The target is a CBM39 domain-containing protein from Endopterygota, the insects with complete metamorphosis; the sequence here may be just one domain of it. The site lies mostly on β-strands and mixes aromatic and aliphatic side chains with a histidine, an aspartate and an arginine.

Target sequence: MSGAYKVPNARVQKLCPNGFKVSIPHESGISLFAFHGKLNEKMNGLEAGTWSQDITRSEGGRWTFTNTNTRLKGGDTLYFWTYVLKDGIGYRQDNGIHVF

Starting minibinder, 75 residues: DLLERIKAKLKEYLKGSGEVGIYYSKLFKRYIVLLDAKNKEAAEEIEKKAEEIIDELAKDEESRKYLKVVVFIDQ

Co-folded model of the target and the binder:
Amino acid sequence: MSGAYKVPNARVQKLCPNGFKVSIPHESGISLFAFHGKLNEKMNGLEAGTWSQDITRSEGGRWTFTNTNTRLKGGDTLYFWTYVLKDGIGYRQDNGIHVF
Amino acid sequence: DLLERIKAKLKEYLKGSGEVGIYYSKLFKRYIVLLDAKNKEAAEEIEKKAEEIIDELAKDEESRKYLKVVVFIDQ
């Protein structure tokens, strides 16, 4: 089978009092996790988001983007895409969506 | 501006075979130029060509050193 890495579906967690986290599990060879997201606005292609952030260190076995500022309401929808550098090779996952 | 010229030229080079994006990395203090490739062999060619295009468009500008290319392999 393909030995190619696929970016796993991200875990999205609402934070109290504000904000959210988006994370993926660590695997050997990952050196970067990048998150690009918008609230309540779809993203197309490799569009930069309201948030575009690179993470170079995992913690607790996960690569995590954290926002602590955004006031979330029921029905708010996060649209995002991510990419990972693994063993020097880029992999991306499109069409991320999470309804809070 | 320079970033829009780079994006337009790279899109012209790819002729619809992949996406082009640019975002600013606060961590690296660089603009990250993103391109799709169909496989590893194509990614090597695309990276090389993207670097050449960026070098040509930004060769006389201080901003060249704040640009970095990342190529994705389609799975």

All structures are modeled, and every binding outcome is a prediction drawn from them, not a measurement.

At the start, Y23 and S25 on the binder's first strand hydrogen bond to target D54, and binder L27 and F28 in the following loop lie against target D54 and T56. On the second and third strands, binder L34 and F72 cover target L46, W81 and Y83, while binder D36 forms a salt bridge with target R92.

## Variant 1

Due to E19F+F72Y, the predicted interaction is severely undermined. In the starting binder, E19 on the first strand touches target G45 and L46, and F72 sits against target W81 and Y83. The variant cannot be placed reliably, so contacts do not explain the loss.

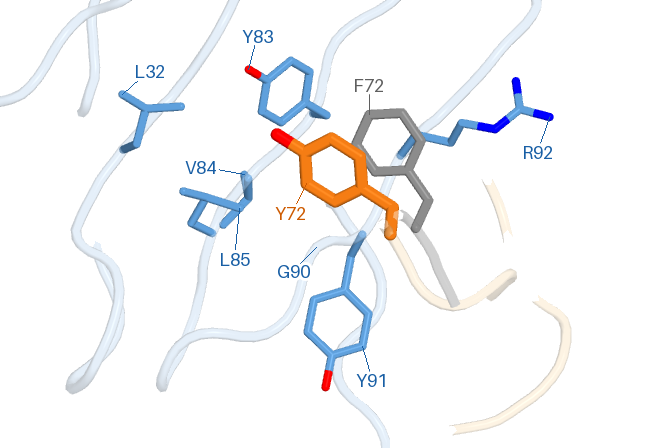
F72Y laid onto the earlier pose near target Y83, G90 and R92, with the old side chain gray, the new one orange and target residues blue. The close-ups each come from a single predicted structure, whose polar contacts are dashed; the text counts only contacts that most of the models share.

## Variant 2

With Y23R+F72Y, the binder is expected to bind less avidly than the starting design. Binder R23 keeps the tyrosine's hydrogen bond to target Y83, adds one to H36 and forms a salt bridge with D54. Binder Y72 hydrogen bonds to target R92 but leaves W81 and Y83. That lost packing may outweigh the polar gains.

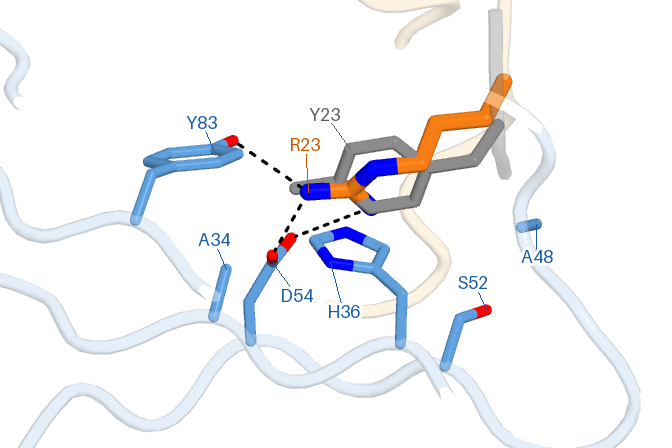
Y23R beside target H36, D54 and Y83.

## Variant 3

Predicted affinity for E19I+Y23A+Y24L shows a steep decline from the starting design. All three replacements lie on the first strand, and no dependable pose emerges. Alanine cannot make binder Y23's hydrogen bonds to target D54 and Y83, which is one possible cause.

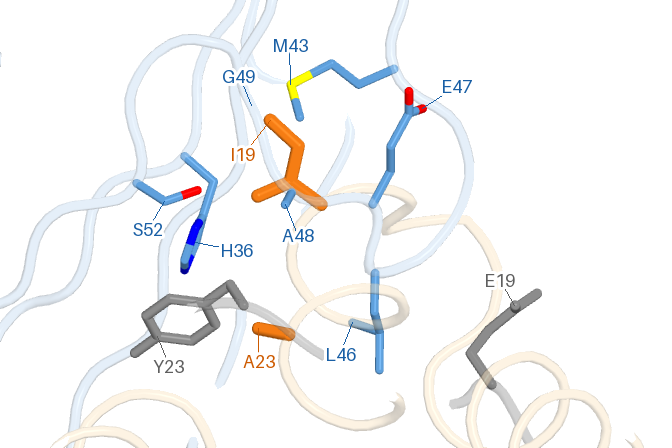
Y23A and E19I laid onto the earlier pose near target H36, L46 and S52.

## Variant 4

Due to V70Y+Q75W, the modeled interaction is greatly weakened. Binder Y70 on the third strand gains packing against target Y83 and L85. At the binder's C-terminus, W75 touches target A4 and Y91 but lacks glutamine's hydrogen bond to the Y5 backbone. Binder Y23 also stops packing against target Y83, and binder F72 against target W81, so the added bulk may disturb the fit.

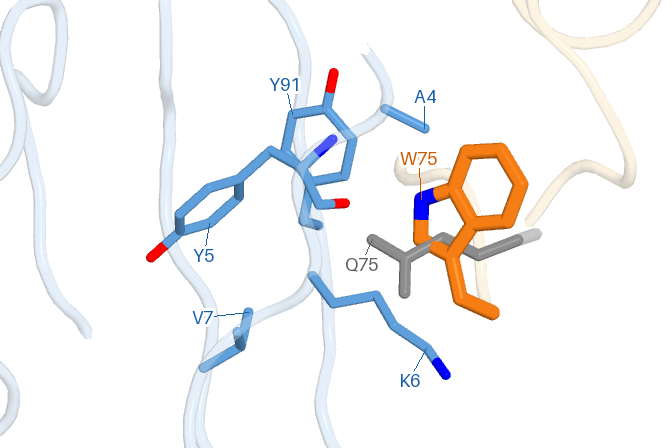
Q75W beside target A4, Y5, K6 and Y91.

## Variant 5

With Y23F+F28Y, the prediction is for much less avid binding. Binder position 23 loses the hydroxyl that bonds to target D54 and Y83, while loop position 28 gains one near target L32 and T56. The pose is too uncertain to show which matters.

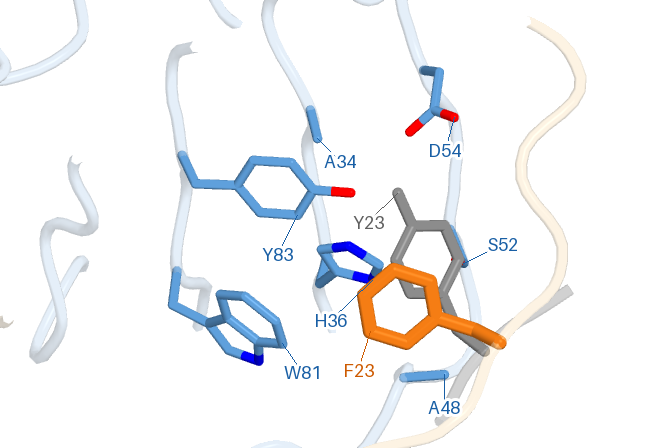
Y23F beside target H36, D54 and Y83.

## Variant 6

Predicted affinity for I54V+F72L shows a large improvement, making this the best design so far. Binder L72 gives up target L46 but still touches W81, Y83, G90 and R92. Next to it, binder I73 gains a backbone hydrogen bond to target R92 and packing against Y91, and binder D74 gains a salt bridge to target R92.

The smaller leucine plausibly lets the third strand pair more closely with the target's strand. Binder position 54, in the second helix, has no steady target contact, but its contribution cannot be separated. Both replacements carry forward.

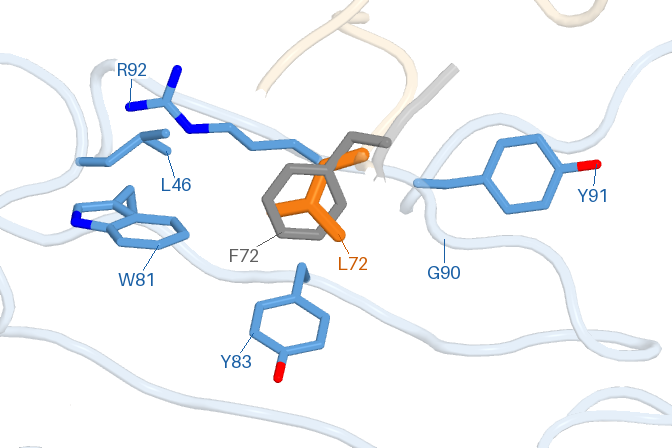
F72L among target W81, Y83, G90 and R92.

## Variant 7

Due to L34K+V71I, the computed interaction is weaker than in the best design so far. Binder K34 trades leucine's contact with target W81 for a hydrogen bond to H36, and binder Y23 loses its hold on target Y83. The lysine may unsettle this polar cluster. Binder position 71 only grazes target G90 either way.

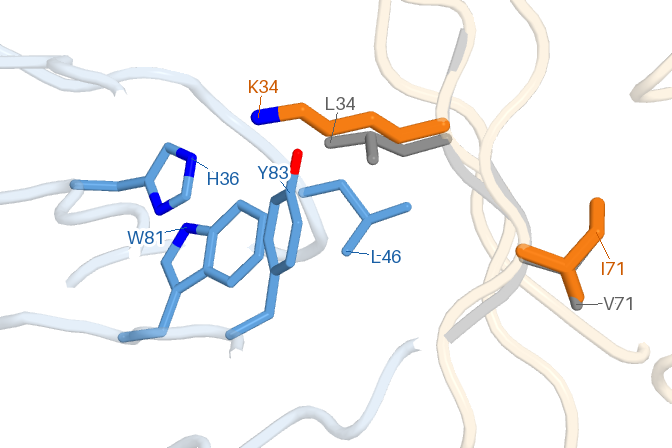
L34K and V71I with target H36, W81 and Y83.

## Variant 8

With L27F+L35K, the binder is expected to bind far less avidly. Binder F27 keeps contact with target T56 but leaves D54, and binder K35 on the second strand brings a positive charge close to target R92, probably a repulsive pairing. Target D54 also loses its hydrogen bond from binder S25, though it gains one from binder Y31.

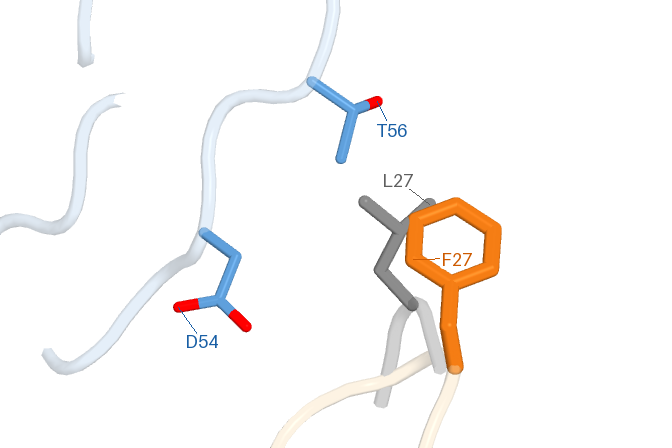
L27F beside target D54 and T56.

## Variant 9

Predicted affinity for L34H+V71R falls far below the best design so far. Two hydrophobic strand residues become polar, including the leucine that rests on target W81 and Y83. Without a trustworthy pose, the cause stays open.

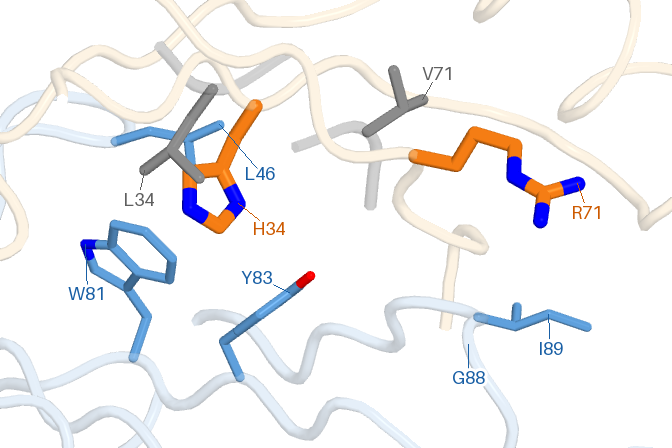
L34H and V71R with target W81, Y83 and I89.

## Variant 10

Due to L34N+D36T, the predicted interaction is reinforced, and both second-strand replacements join the best design so far. Binder N34 only brushes target W81 and Y83, where leucine packs. Binder T36 exchanges aspartate's salt bridge to target R92 for contact with L46. The contacts do not readily explain the gain, though the lost bridge may be dispensable because binder D74 already pairs with target R92.

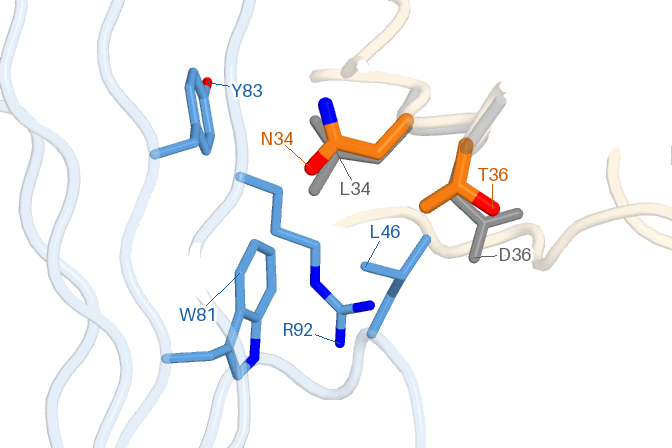
L34N and D36T with target L46, W81, Y83 and R92.

## Variant 11

With G21Y+N34G+L72F, much less avid binding is predicted. The binder gains a bulky ring on its first strand near target L46, loses its side chain at 34 and regains phenylalanine at 72. Crowding or a looser second strand could be responsible, but there is no reliable pose to check.

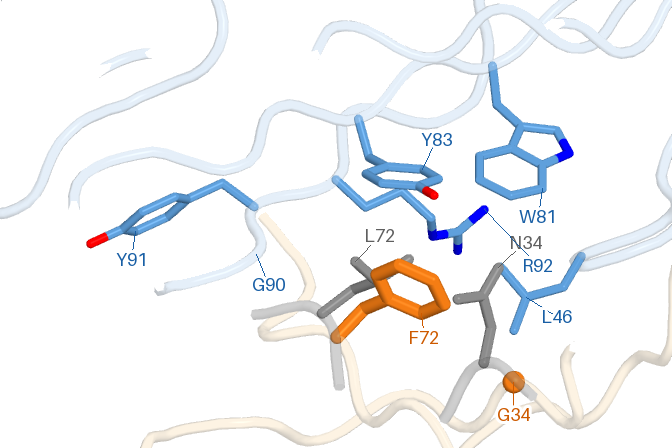
L72F and N34G with target L46, W81 and Y83.

## Variant 12

Computed affinity for N34A+L72A+D74T declines from the best design so far. Binder A72 still reaches target Y83 but no longer G90 or R92, and binder T74 cannot keep the salt bridge to target R92. Binder Y23 also loses its hydrogen bonds. The trimmed side chains seem to leave too little to anchor the third strand.

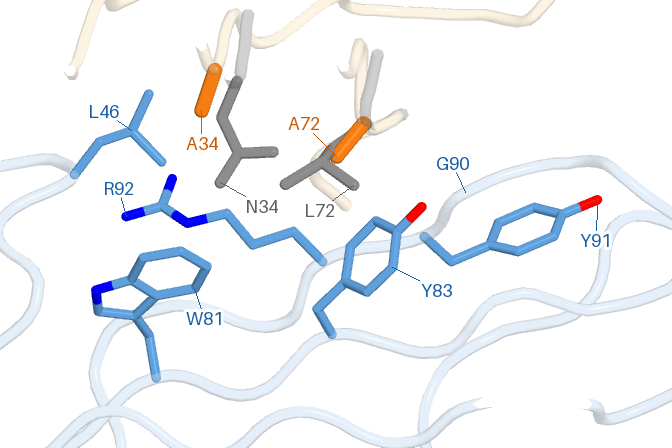
L72A and N34A with target Y83, G90 and R92.

## Variant 13

Due to E19K+L72Y, the modeled interaction is badly undermined. Binder K19 touches target G45 and L46 but puts a like charge near R92. Binder Y72 gains target L46 and W81 while losing G90, and binder Y23 parts from target Y83. Repulsion and an oversized ring may both contribute.

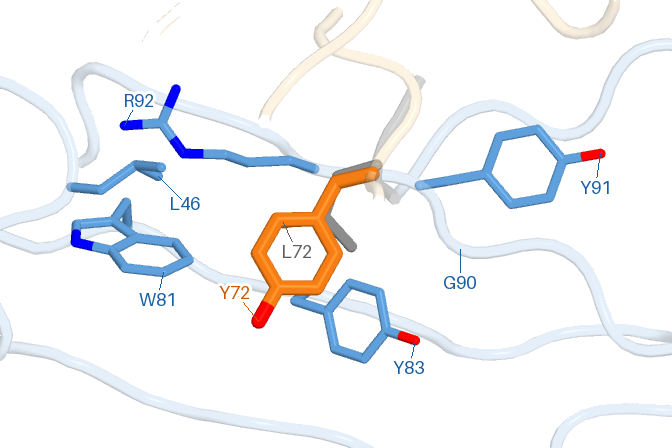
L72Y among target L46, W81, Y83 and R92.

## Variant 14

With V20I+Y23F, the binder is predicted to hold the target far less avidly. Binder position 20 hardly meets target L46 before or after. Binder F23 lies against target H36, A48 and W81, without tyrosine's hydrogen bonds to D54 and Y83. This suggests that the pocket needs a polar tip more than it needs a ring.

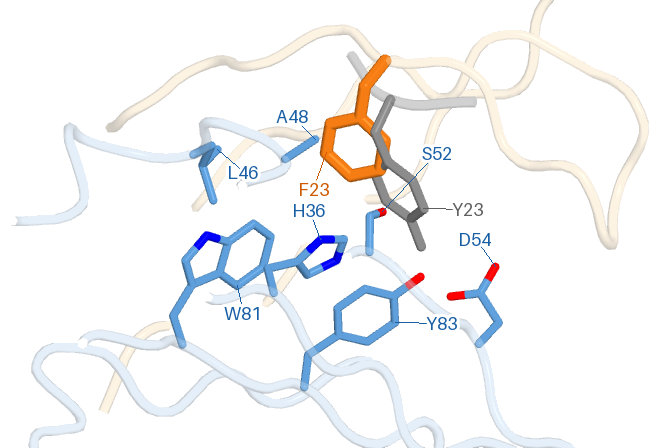
Y23F with target H36, A48, D54, W81 and Y83.

## Variant 15

Predicted affinity for N34E+V71A drops sharply. Glutamate would put a negative charge beside target L46, W81 and Y83, and alanine favors a strand less than valine does. Both explanations are tentative, since the variant has no settled position on the target.

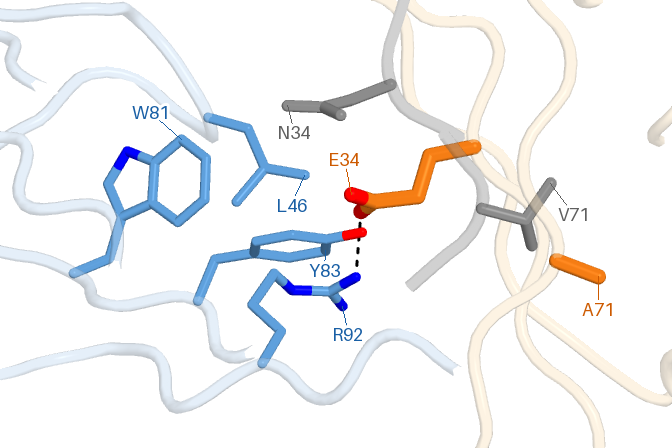
N34E and V71A with target L46, W81 and Y83.

## Variant 16

Due to E19L+Y23R+L27T, the computed interaction is strengthened, and all three carry forward in the best design so far. Binder R23 forms a salt bridge with target D54, where tyrosine offers a hydrogen bond, and it also bonds to target H36 and Y83. Binder T27 gives up target T56 but hydrogen bonds to the D54 backbone. Binder L19 brings a nonpolar side chain to target L46 and restores contact with G45.

Arginine makes the same contacts in variant 2, where it accompanies F72Y and predicted binding falls. The other residues therefore matter, and no single replacement can take the credit.

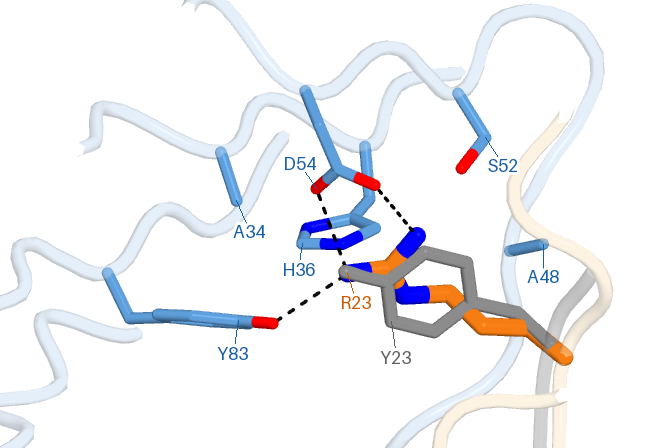
Y23R among target H36, S52, D54 and Y83.

## Variant 17

With K40R+Q75R, the binder is expected to bind about as before, and neither replacement is kept. Binder position 40, in the second helix, touches target I89 either way. Binder R75 loses glutamine's hydrogen bonds to the backbones of target Y5, V7 and R92 and sits near the positive target K6. Renewed packing of binder L72 against target W81 may offset this.

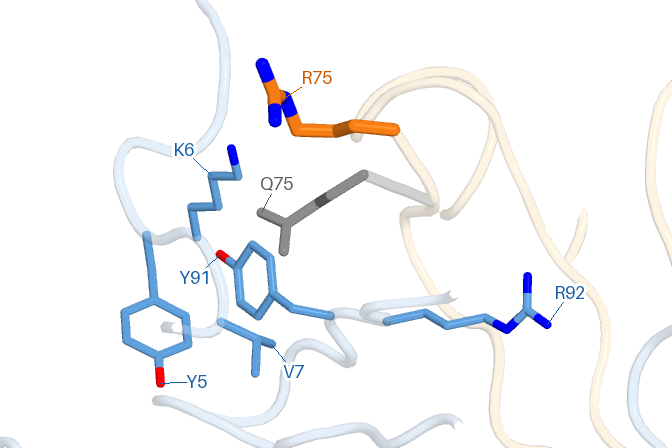
Q75R beside target Y5, K6 and V7.

## Variant 18

Modeled affinity for L19F+R23F is lower than for the best design so far. Binder F19 touches target G45 and L46 just as leucine does. Binder F23 rests on target H36 and A48 but loses arginine's salt bridge and hydrogen bonds, the likelier source of the decline.

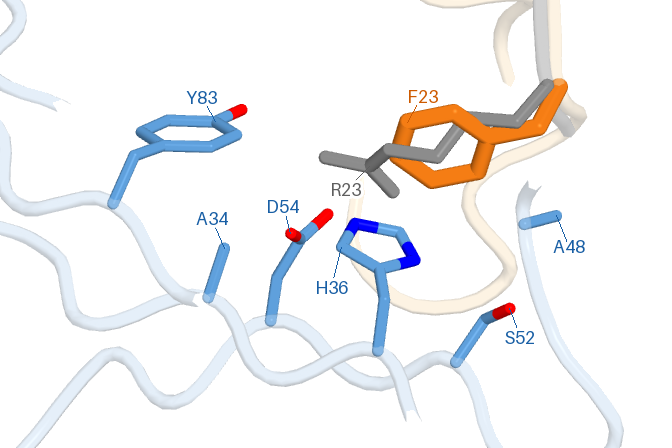
R23F beside target H36, A48 and D54.

## Variant 19

After R23K+T27I, the predicted interaction is essentially undisturbed, and the best design so far stays as it is. Binder K23 preserves the salt bridge to target D54 and the hydrogen bonds to H36 and Y83, suggesting that either long cation suits the pocket. Binder I27 trades the backbone hydrogen bond with target D54 for packing against T56.

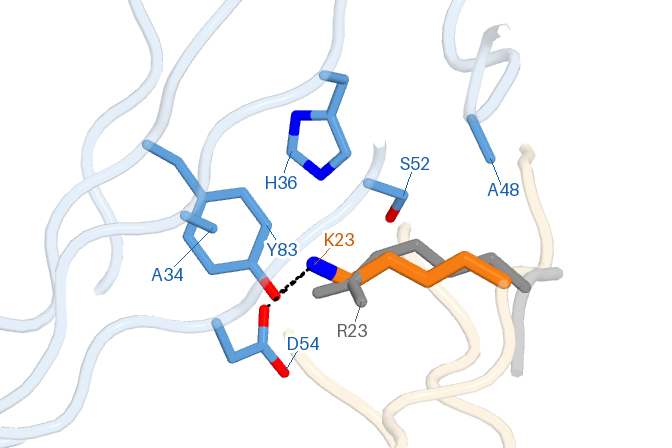
R23K beside target H36, D54 and Y83.

## What the target favors

The best design overall is variant 16, which carries E19L+Y23R+L27T+L34N+D36T+I54V+F72L. Its interface is modeled with confidence, and its predicted binding is far better than that of the starting design.

Final sequence: DLLERIKAKLKEYLKGSGLVGIRYSKTFKRYIVNLTAKNKEAAEEIEKKAEEIVDELAKDEESRKYLKVVVLIDQ

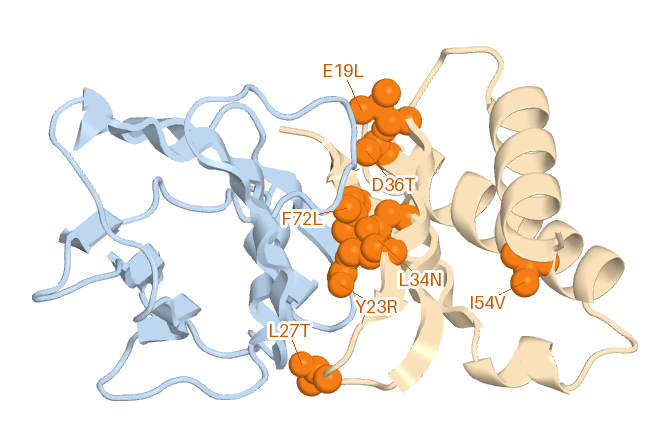
The whole final complex, with the target pale blue, the binder pale orange and side chains that differ from the start as orange spheres.

Every variant combines replacements, so preferences at single positions are inferences. The predictions favor two anchors. One is a polar cluster around target D54: arginine or lysine at binder position 23, also bonding to target H36 and Y83, with support from binder S25 and F28. Threonine fits at binder position 27, as does isoleucine alongside K23.

The other is the binder's third strand, paired through the backbone of I73 with target G90 and R92. Here the predictions favor a medium aliphatic side chain at binder position 72 and aspartate at 74 to meet target R92. Elsewhere, binder L19 and T36 cover target L46, and the small, neutral asparagine fares best at binder position 34.

The predictions disfavor binders with phenylalanine or alanine at 23, an aromatic ring or alanine at 72, a charged residue at 34, or a lysine at 19 or 35, where it approaches target R92.